Client: The target is a hemerythrin-like metal-binding protein from Sulfuricella: MADAVPWKKEYSVNDPELDEQHKLLIQMINDLHGVIVKKHDPGTVCEVLARLIHYTRTHFEEEEALMRNSDFPGYEAHKARHEQFINEVEALKRRAKMSHGSEQLVGMEMLFKLKDWLVDHIVVMDMDYSRHVQSRSAVRGTVKSWLGKFG

The starting binder is: NRAAEMINDVFKILTKAFEKYTEIFDFDKDKGNEKMKKLVALNRKALDIKDTATEEEAKKMEKAVEKAEKELEDYAEELKAQ

A model of the two together, with the target as the first chain:
């Protein structure tokens, strides 16, 4: 079965560490898709959702720490969007637990939310942050080079 | 409980439609995505009312799900004819 969400070069935020985290999120989305479409594993949807939520929280916490440490002016807005997304996926996880044989459709709802959110997160939200960090690194490098010449 | 039996039938129809759709699903095809999103929305609504649905609500849901399943079946046949 082909990947539900293949990695595309348009998803790169030109930051190798963030790109690897986003690739892992995409791989987990593809793993969830495989679990959902397999008729023999309907009871594992809730466990895979819990794993996804846990990793997503960890990814968000790391991004938020990077944003704080770089004085990113959009930090509070990004944090609020992260919290909103987590609340939405936790609600889906609870719905899957209450499901009566339709857990696969709840999982598919999660997949659509993850795919749409991840692309928006990468293209708009994380790209803005990546540009901020790269701009600061370029300026800091220039200052270090200049000071080294005079020091 | 008659409304509860109807809602259980709604979930059976939704699951059957999902099983048919997984064979032709492609996240990159807008038409297929729209039909899967419709099934997902109907499943969400059925879950929201499963414990409180009246017979009238359950019957309306059953008809909506049957229509969505038929549309999916017609789409699958259209793809096979390509």
């Amino acid at each position: 079965m082909a990947d539900a969400v293949p990695w595309k070069k348009e998803y790169s935020v030109n930051d190798p560490e963030l790109d690897e985290q986003h690739k892992l999120l995409i791989q987990m989305i593809n793993d969830l898709h495989g679990v959902i479409v397999k008729k023999h594993d309907p009871g594992t949807v809730c466990e895979v959702l819990a794993r996804l939520i846990h990793y997503t929280r960890t990814h968000f916490e790391e991004e938020e720490a990077l944003m704080r440490n770089s004085d990113f002016p959009g930090y509070e807005a990004h944090k609020a969007r992260h919290e909103q997304f987590i609340n939405e996926v936790e609600a889906l996880k609870r719905r899957a637990k209450m499901s009566h044989g339709s857990e696969q459709l709840v999982g598919m709802e999660m997949l659509f939310k993850l795919k749409d959110w991840l692309v928006d997160h990468i293209v708009v939200m994380d790209m803005d942050y990546s540009r901020h960090v790269q701009s600061r690194s370029a300026v800091r490098g220039t200052v270090k080079s200049w000071l080294g010449k005079f020091g | 409980n008659r409304a509860a039996e109807m809602i259980n039938d709604v979930f059976k129809i939704l699951t059957k439609a999902f099983e048919k759709y997984t064979e032709i699903f492609d996240f990159d095809k807008d038409k297929g995505n729209e039909k899967m999103k419709k099934l997902v929305a109907l499943n969400r609504k059925a879950l929201d009312i499963k414990d409180t649905a009246t017979e009238e609500e359950a019957k309306k849901m059953e008809k909506a799900v049957e229509k969505a399943e038929k549309e999916l079946e017609d789409y699958a046949e259209e793809l096979k004819a390509q």

Consultant: Every structure and binding outcome here is predicted rather than measured.

Client: The first trial changes the binder's F to N at position 18 and R to S at position 44. What happens?

Consultant: Predicted affinity holds steady. In helix 1, F18 lies against the target's I36, Q104, L105 and M108; N18 reaches only L105. In helix 2, S44 gives up a salt bridge to target E109 but replaces a like-charge encounter with target R95 by hydrogen bonds, perhaps compensating. The start remains the running best.

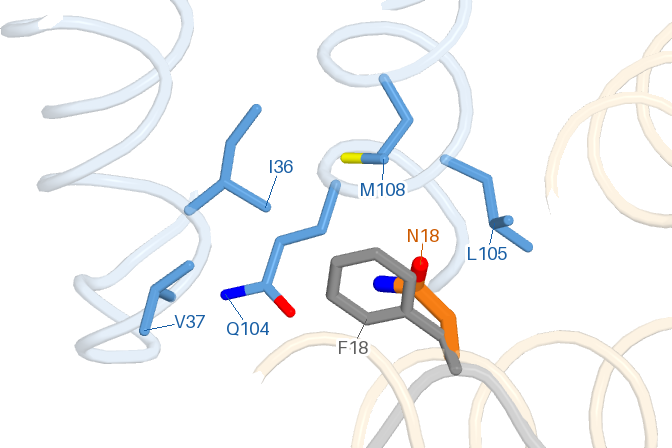
Position 18, F to N, near target I36 and L105, with old side chain gray, new orange and target residues blue. Each close-up shows one of several predicted models, with close polar atoms joined by dashes; the description keeps to bonds found in a majority of the models.

Client: What about F to M at position 18, F to W at 27 and D to I at 28?

Consultant: Predicted affinity falls sharply. Loop residue F27 ordinarily nestles among the target's A4, L111, F112 and K115. Tryptophan might crowd them, but the variant cannot be placed reliably, so that is conjecture.

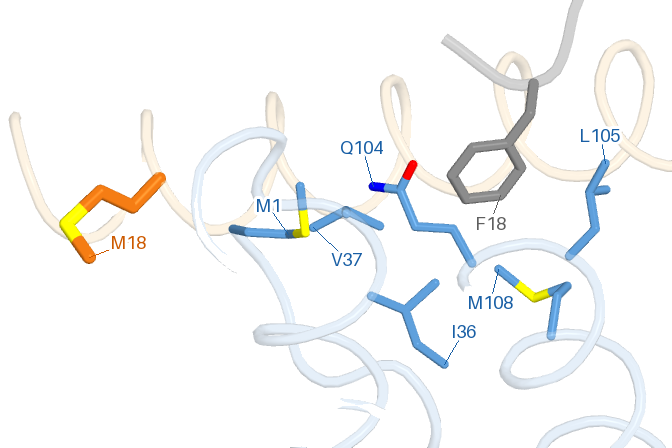
Position 18, F to M, overlaid on the earlier pose near target L105 and M108.

Client: And F to S at position 27 with L to Y at 47?

Consultant: There is little change in predicted affinity. S27 loses the ring's hydrophobic contacts, while Y47 in helix 2 rests against target R95 as leucine does. The contacts don't explain this tolerance.

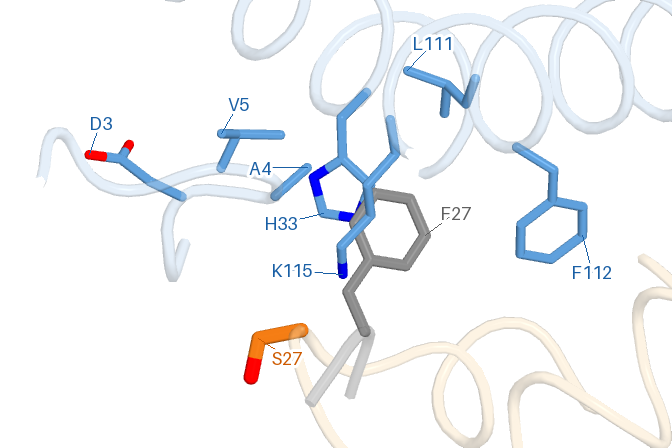
Position 27, F to S, near target L111, F112 and K115.

Client: Suppose helix 2 takes V to F at position 40, N to H at 43 and L to F at 47?

Consultant: Predicted affinity rises, making this the running best. F40 adds the target's L105 to valine's contacts with M108, E109 and F112. H43 keeps a hydrogen bond to target S102 and gains one to R95, while F47 extends to target M98. The rings probably cover this surface more fully, though none can be credited alone.

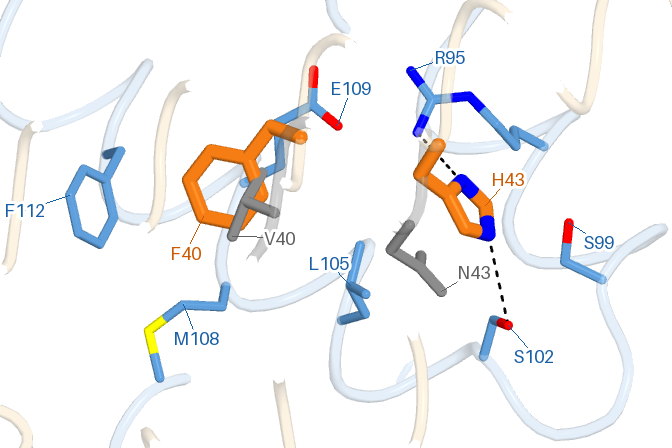
Positions 40, V to F, and 43, N to H, near target R95, S102 and L105.

Client: How do T to N at position 15, F to A at 18 and F to L at 25 fare?

Consultant: They leave predicted affinity about level. N15 in helix 1 hydrogen-bonds to the target backbone around G101 and Q104, which may offset A18 retaining only target L105 and the loop's L25 losing target H33. None is kept.

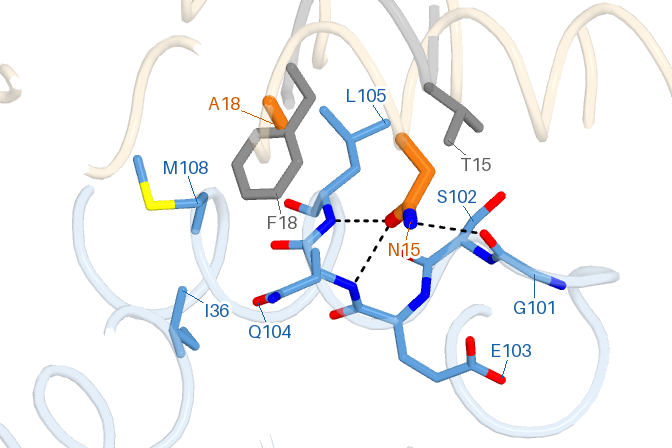
Positions 15, T to N, and 18, F to A, near target G101 and L105.

Client: What of L to W at position 14, F to L at 18 and F to I at 27?

Consultant: Predicted affinity falls steeply, and no trustworthy arrangement emerges. L14 in helix 1 only grazes target L105, but the other mutations remove well-seated rings. The cause cannot be isolated.

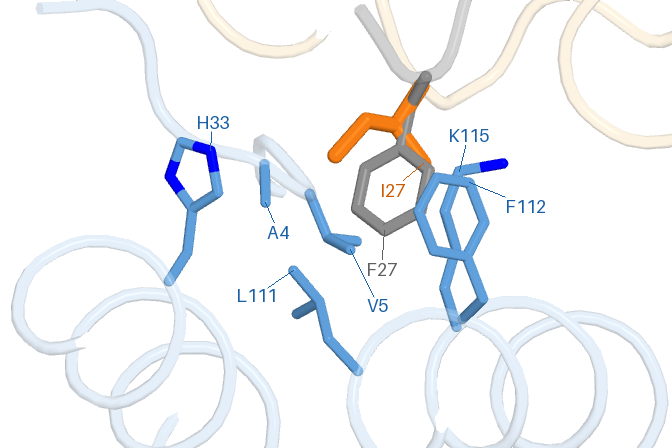
Position 27, F to I, near target A4, L111 and F112.

Client: And L to F at position 14, Y to F at 21 and M to E at 36?

Consultant: Predicted affinity falls a long way, with the binder's placement uncertain. Y21 in helix 1 brushes target F112, and M36 in helix 2 leans on it. A charge beside that hydrophobic ring could be costly.

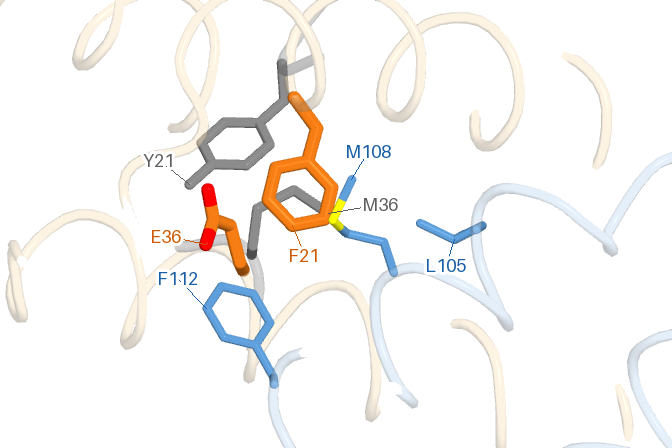
Positions 21, Y to F, and 36, M to E, near target M108 and F112.

Client: What follows from F to L at position 18 and H to Q at 43?

Consultant: A large fall in predicted affinity. L18 loses the target's I36 and Q104, and Q43 trades hydrogen bonds with target R95 and S102 for one with E109. The binder shifts, and its loop loses hydrophobic contacts, suggesting disruption beyond the mutated sites.

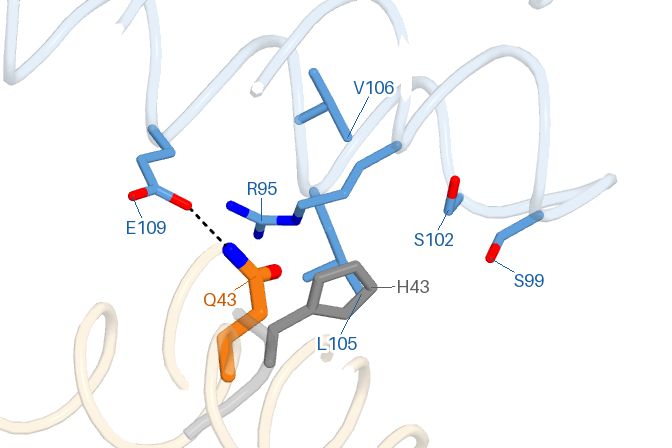
Position 43, H to Q, near target R95, S102 and E109.

Client: How about F to L at position 25, K to R at 37 and K to I at 50?

Consultant: Predicted affinity falls. L25 again loses target H33. In helix 2, R37 preserves the salt bridge to target D116, and position 50 stays peripheral. These modest differences identify no clear cause.

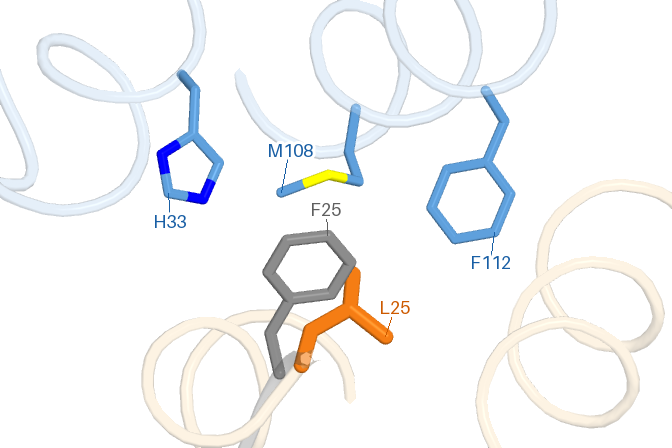
Position 25, F to L, near target H33, M108 and F112.

Client: And N to F at position 33 with K to D at 50?

Consultant: Here predicted affinity falls heavily. F33 in helix 2 touches target D116 as well as F112, and D50 hydrogen-bonds to target H100. However, the binder's K37 loses contact with F112, so the new ring may be displacing a useful neighbour.

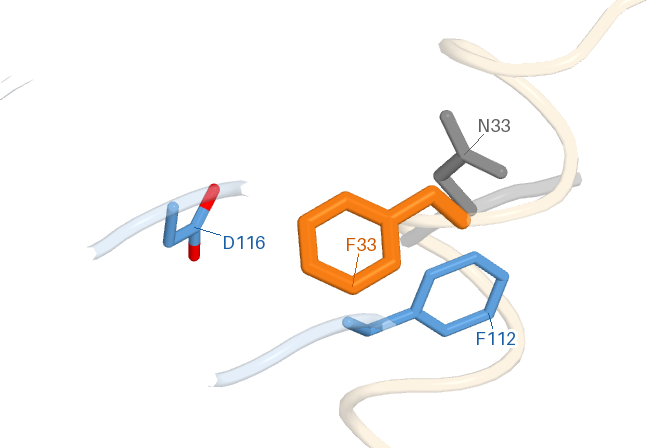
Position 33, N to F, near target F112 and D116.

Client: What do F to M at position 11 and T to N at 15 do?

Consultant: Predicted affinity rises, and both join the running best. Where threonine only skims the target's G101 and S102, the N15 amide hydrogen-bonds to both, a plausible fit for this loop-to-helix junction. M11 in helix 1 makes only faint contact, though it may contribute.

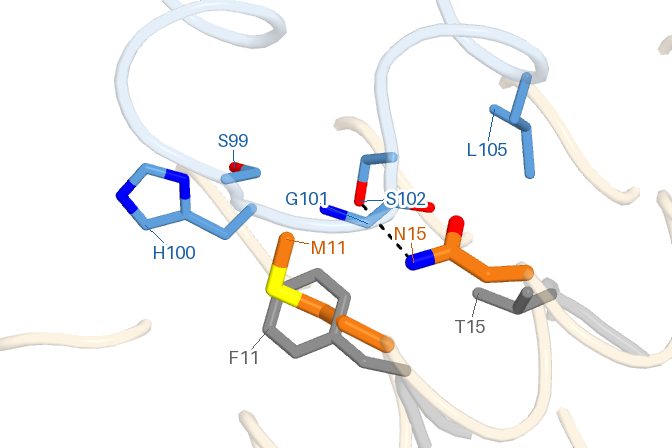
Positions 15, T to N, and 11, F to M, near target G101 and S102.

Client: Next, F to A at position 18, E to D at 23 and N to S at 33?

Consultant: Predicted affinity is essentially unchanged, so none is kept. A18 sheds most of the ring's contacts, D23 in helix 1 loses a salt bridge to target K39, and S33 still meets target F112. The binder's N15 leaves its bond to target S102 for the backbone of Q104 and L105, possibly exploiting the vacated space.

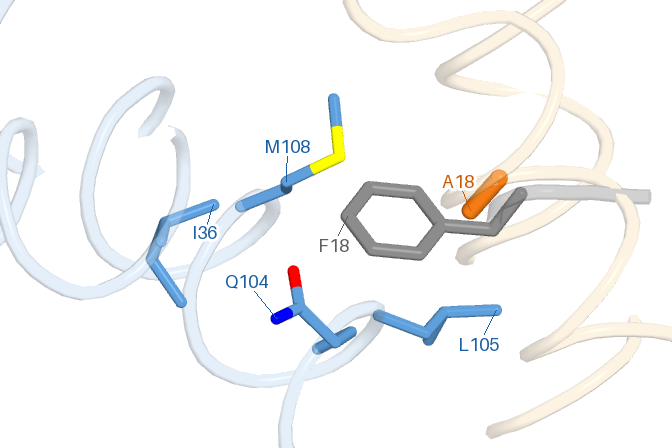
Position 18, F to A, near target I36, Q104 and L105.

Client: What if helix 1 takes E to Y at position 19 and E to F at 23?

Consultant: Predicted affinity falls. Y19 gains hydrogen bonds with the target's K39 and Q104, but F23 forfeits the salt bridge to K39. Removing acidic side chains near that lysine may outweigh the gains.

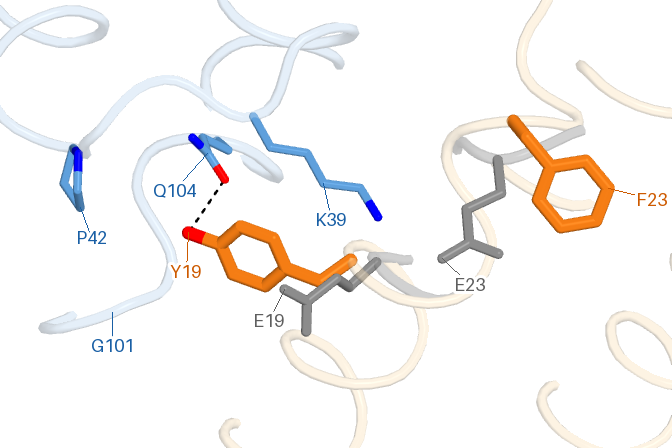
Positions 19, E to Y, and 23, E to F, near target K39 and Q104.

Client: And L to H at position 14, E to D at 19 and F to L at 47?

Consultant: The fall in predicted affinity is large. H14 meets target Q104 and D19 forms a salt bridge with target K39, but L47 loses target M98 and the binder's N15 lets go of target S102. Those losses may dominate.

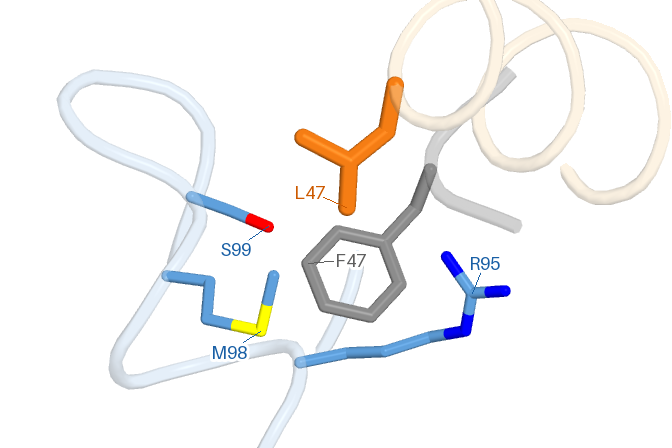
Position 47, F to L, near target R95 and M98.

Client: How do V to A at position 10, E to D at 19 and D to E at 30 compare?

Consultant: Predicted affinity rises, giving a new running best. D19 makes a backbone hydrogen bond with target K39, which E19 hardly reaches. A10 in helix 1 and E30 in helix 2 have no consistent target contact, though they could act through the fold.

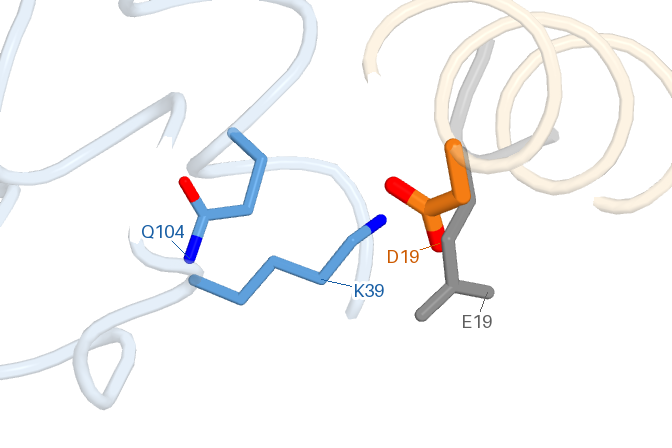
Position 19, E to D, near target K39 and Q104.

Client: What about L to G at position 14, F to Y at 18 and F to M at 27?

Consultant: Predicted affinity falls markedly. Y18 keeps phenylalanine's partners, M27 loses target A4, and G14 has no lasting contact. Every replacement tried for L14 accompanies a large fall, so it may support the binder's fold, although it never changes alone.

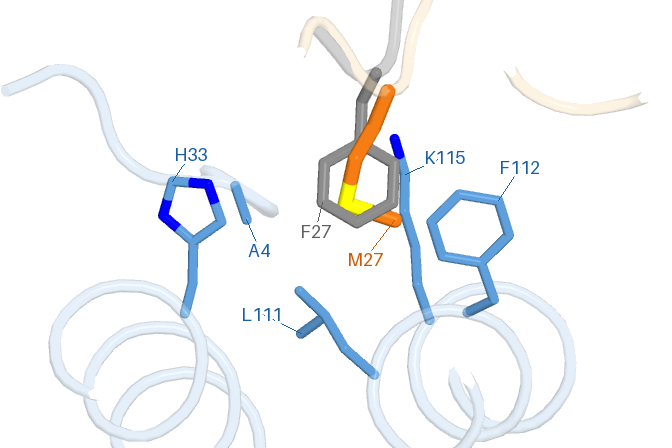
Position 27, F to M, near target A4, L111 and F112.

Client: And F to L at position 18, R to I at 44 and F to I at 47?

Consultant: Predicted affinity falls far. L18 again loses the target's I36 and Q104, I44 cannot form the salt bridge to target E109, and the binder's D19 loses its hydrogen bond. I47 still reaches target R95 and M98. The losses may add up.

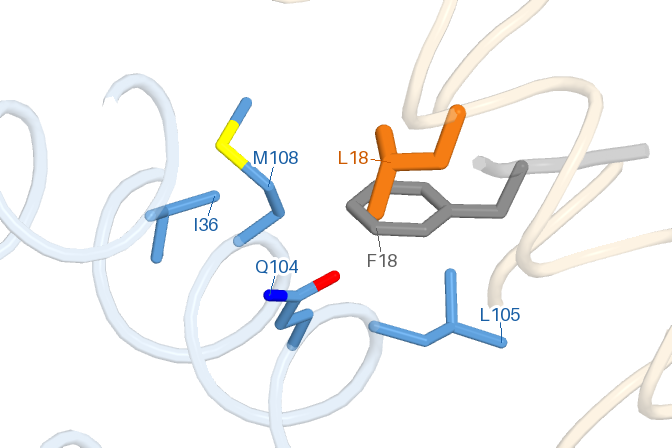
Position 18, F to L, near target I36, Q104 and M108.

Client: What happens with F to Y at position 40, H to F at 43 and K to E at 50?

Consultant: Predicted affinity falls drastically, leaving no dependable model of the complex. F43 cannot make histidine's side-chain hydrogen bonds, and Y40 adds a hydroxyl at a largely hydrophobic contact. Either could matter, as could the charge reversal at 50.

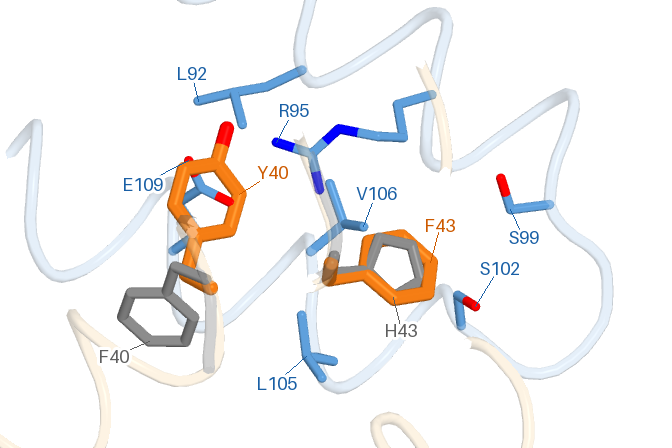
Positions 40, F to Y, and 43, H to F, overlaid on the earlier pose near target R95 and L105.

Client: Which design comes out best overall?

Consultant: The one carrying A10, M11, N15, D19, E30, F40, H43 and F47, with a confidently modelled interface and predicted affinity far above the start: NRAAEMINDAMKILNKAFDKYTEIFDFDKEKGNEKMKKLFALHRKAFDIKDTATEEEAKKMEKAVEKAEKELEDYAEELKAQ

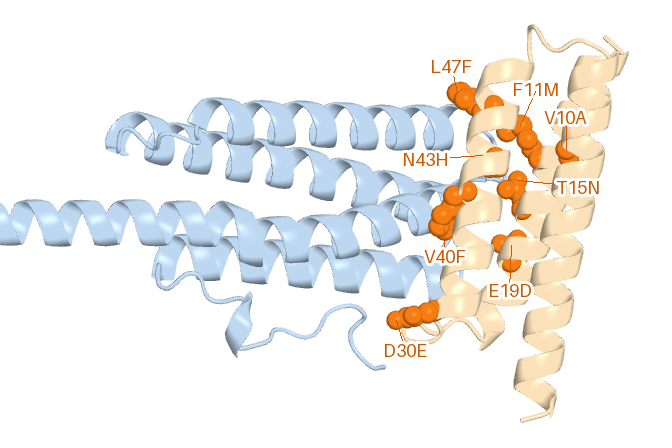
The final complex, with target pale blue, binder pale orange and side chains differing from the start as orange spheres.

Client: What does this target want from a binder?

Consultant: The predictions favor hydrophobic cover for the target's L105, M108, L111 and F112, supplied by the binder's F18, F25, F27, M36 and F40, with F47 against target R95 and M98. Around that, they favor hydrogen bonding from binder N15 to target G101 and S102, H43 to target R95 and S102, and D19 to target K39. Positive side chains at binder positions 37 and 44 pair with target D116 and E109.

Some contacts appear negotiable: small residues at 18, 27 or 44 occur in designs of level predicted affinity, whereas the other large residues tried at 18 and 27 accompany steep falls. The predictions also discourage replacing L14, H43, F47 or K50, a ring at 33, a charge at 36, and aromatics at 19 and 23 together. Because mutations come in groups, these warnings apply most firmly to the combinations tried.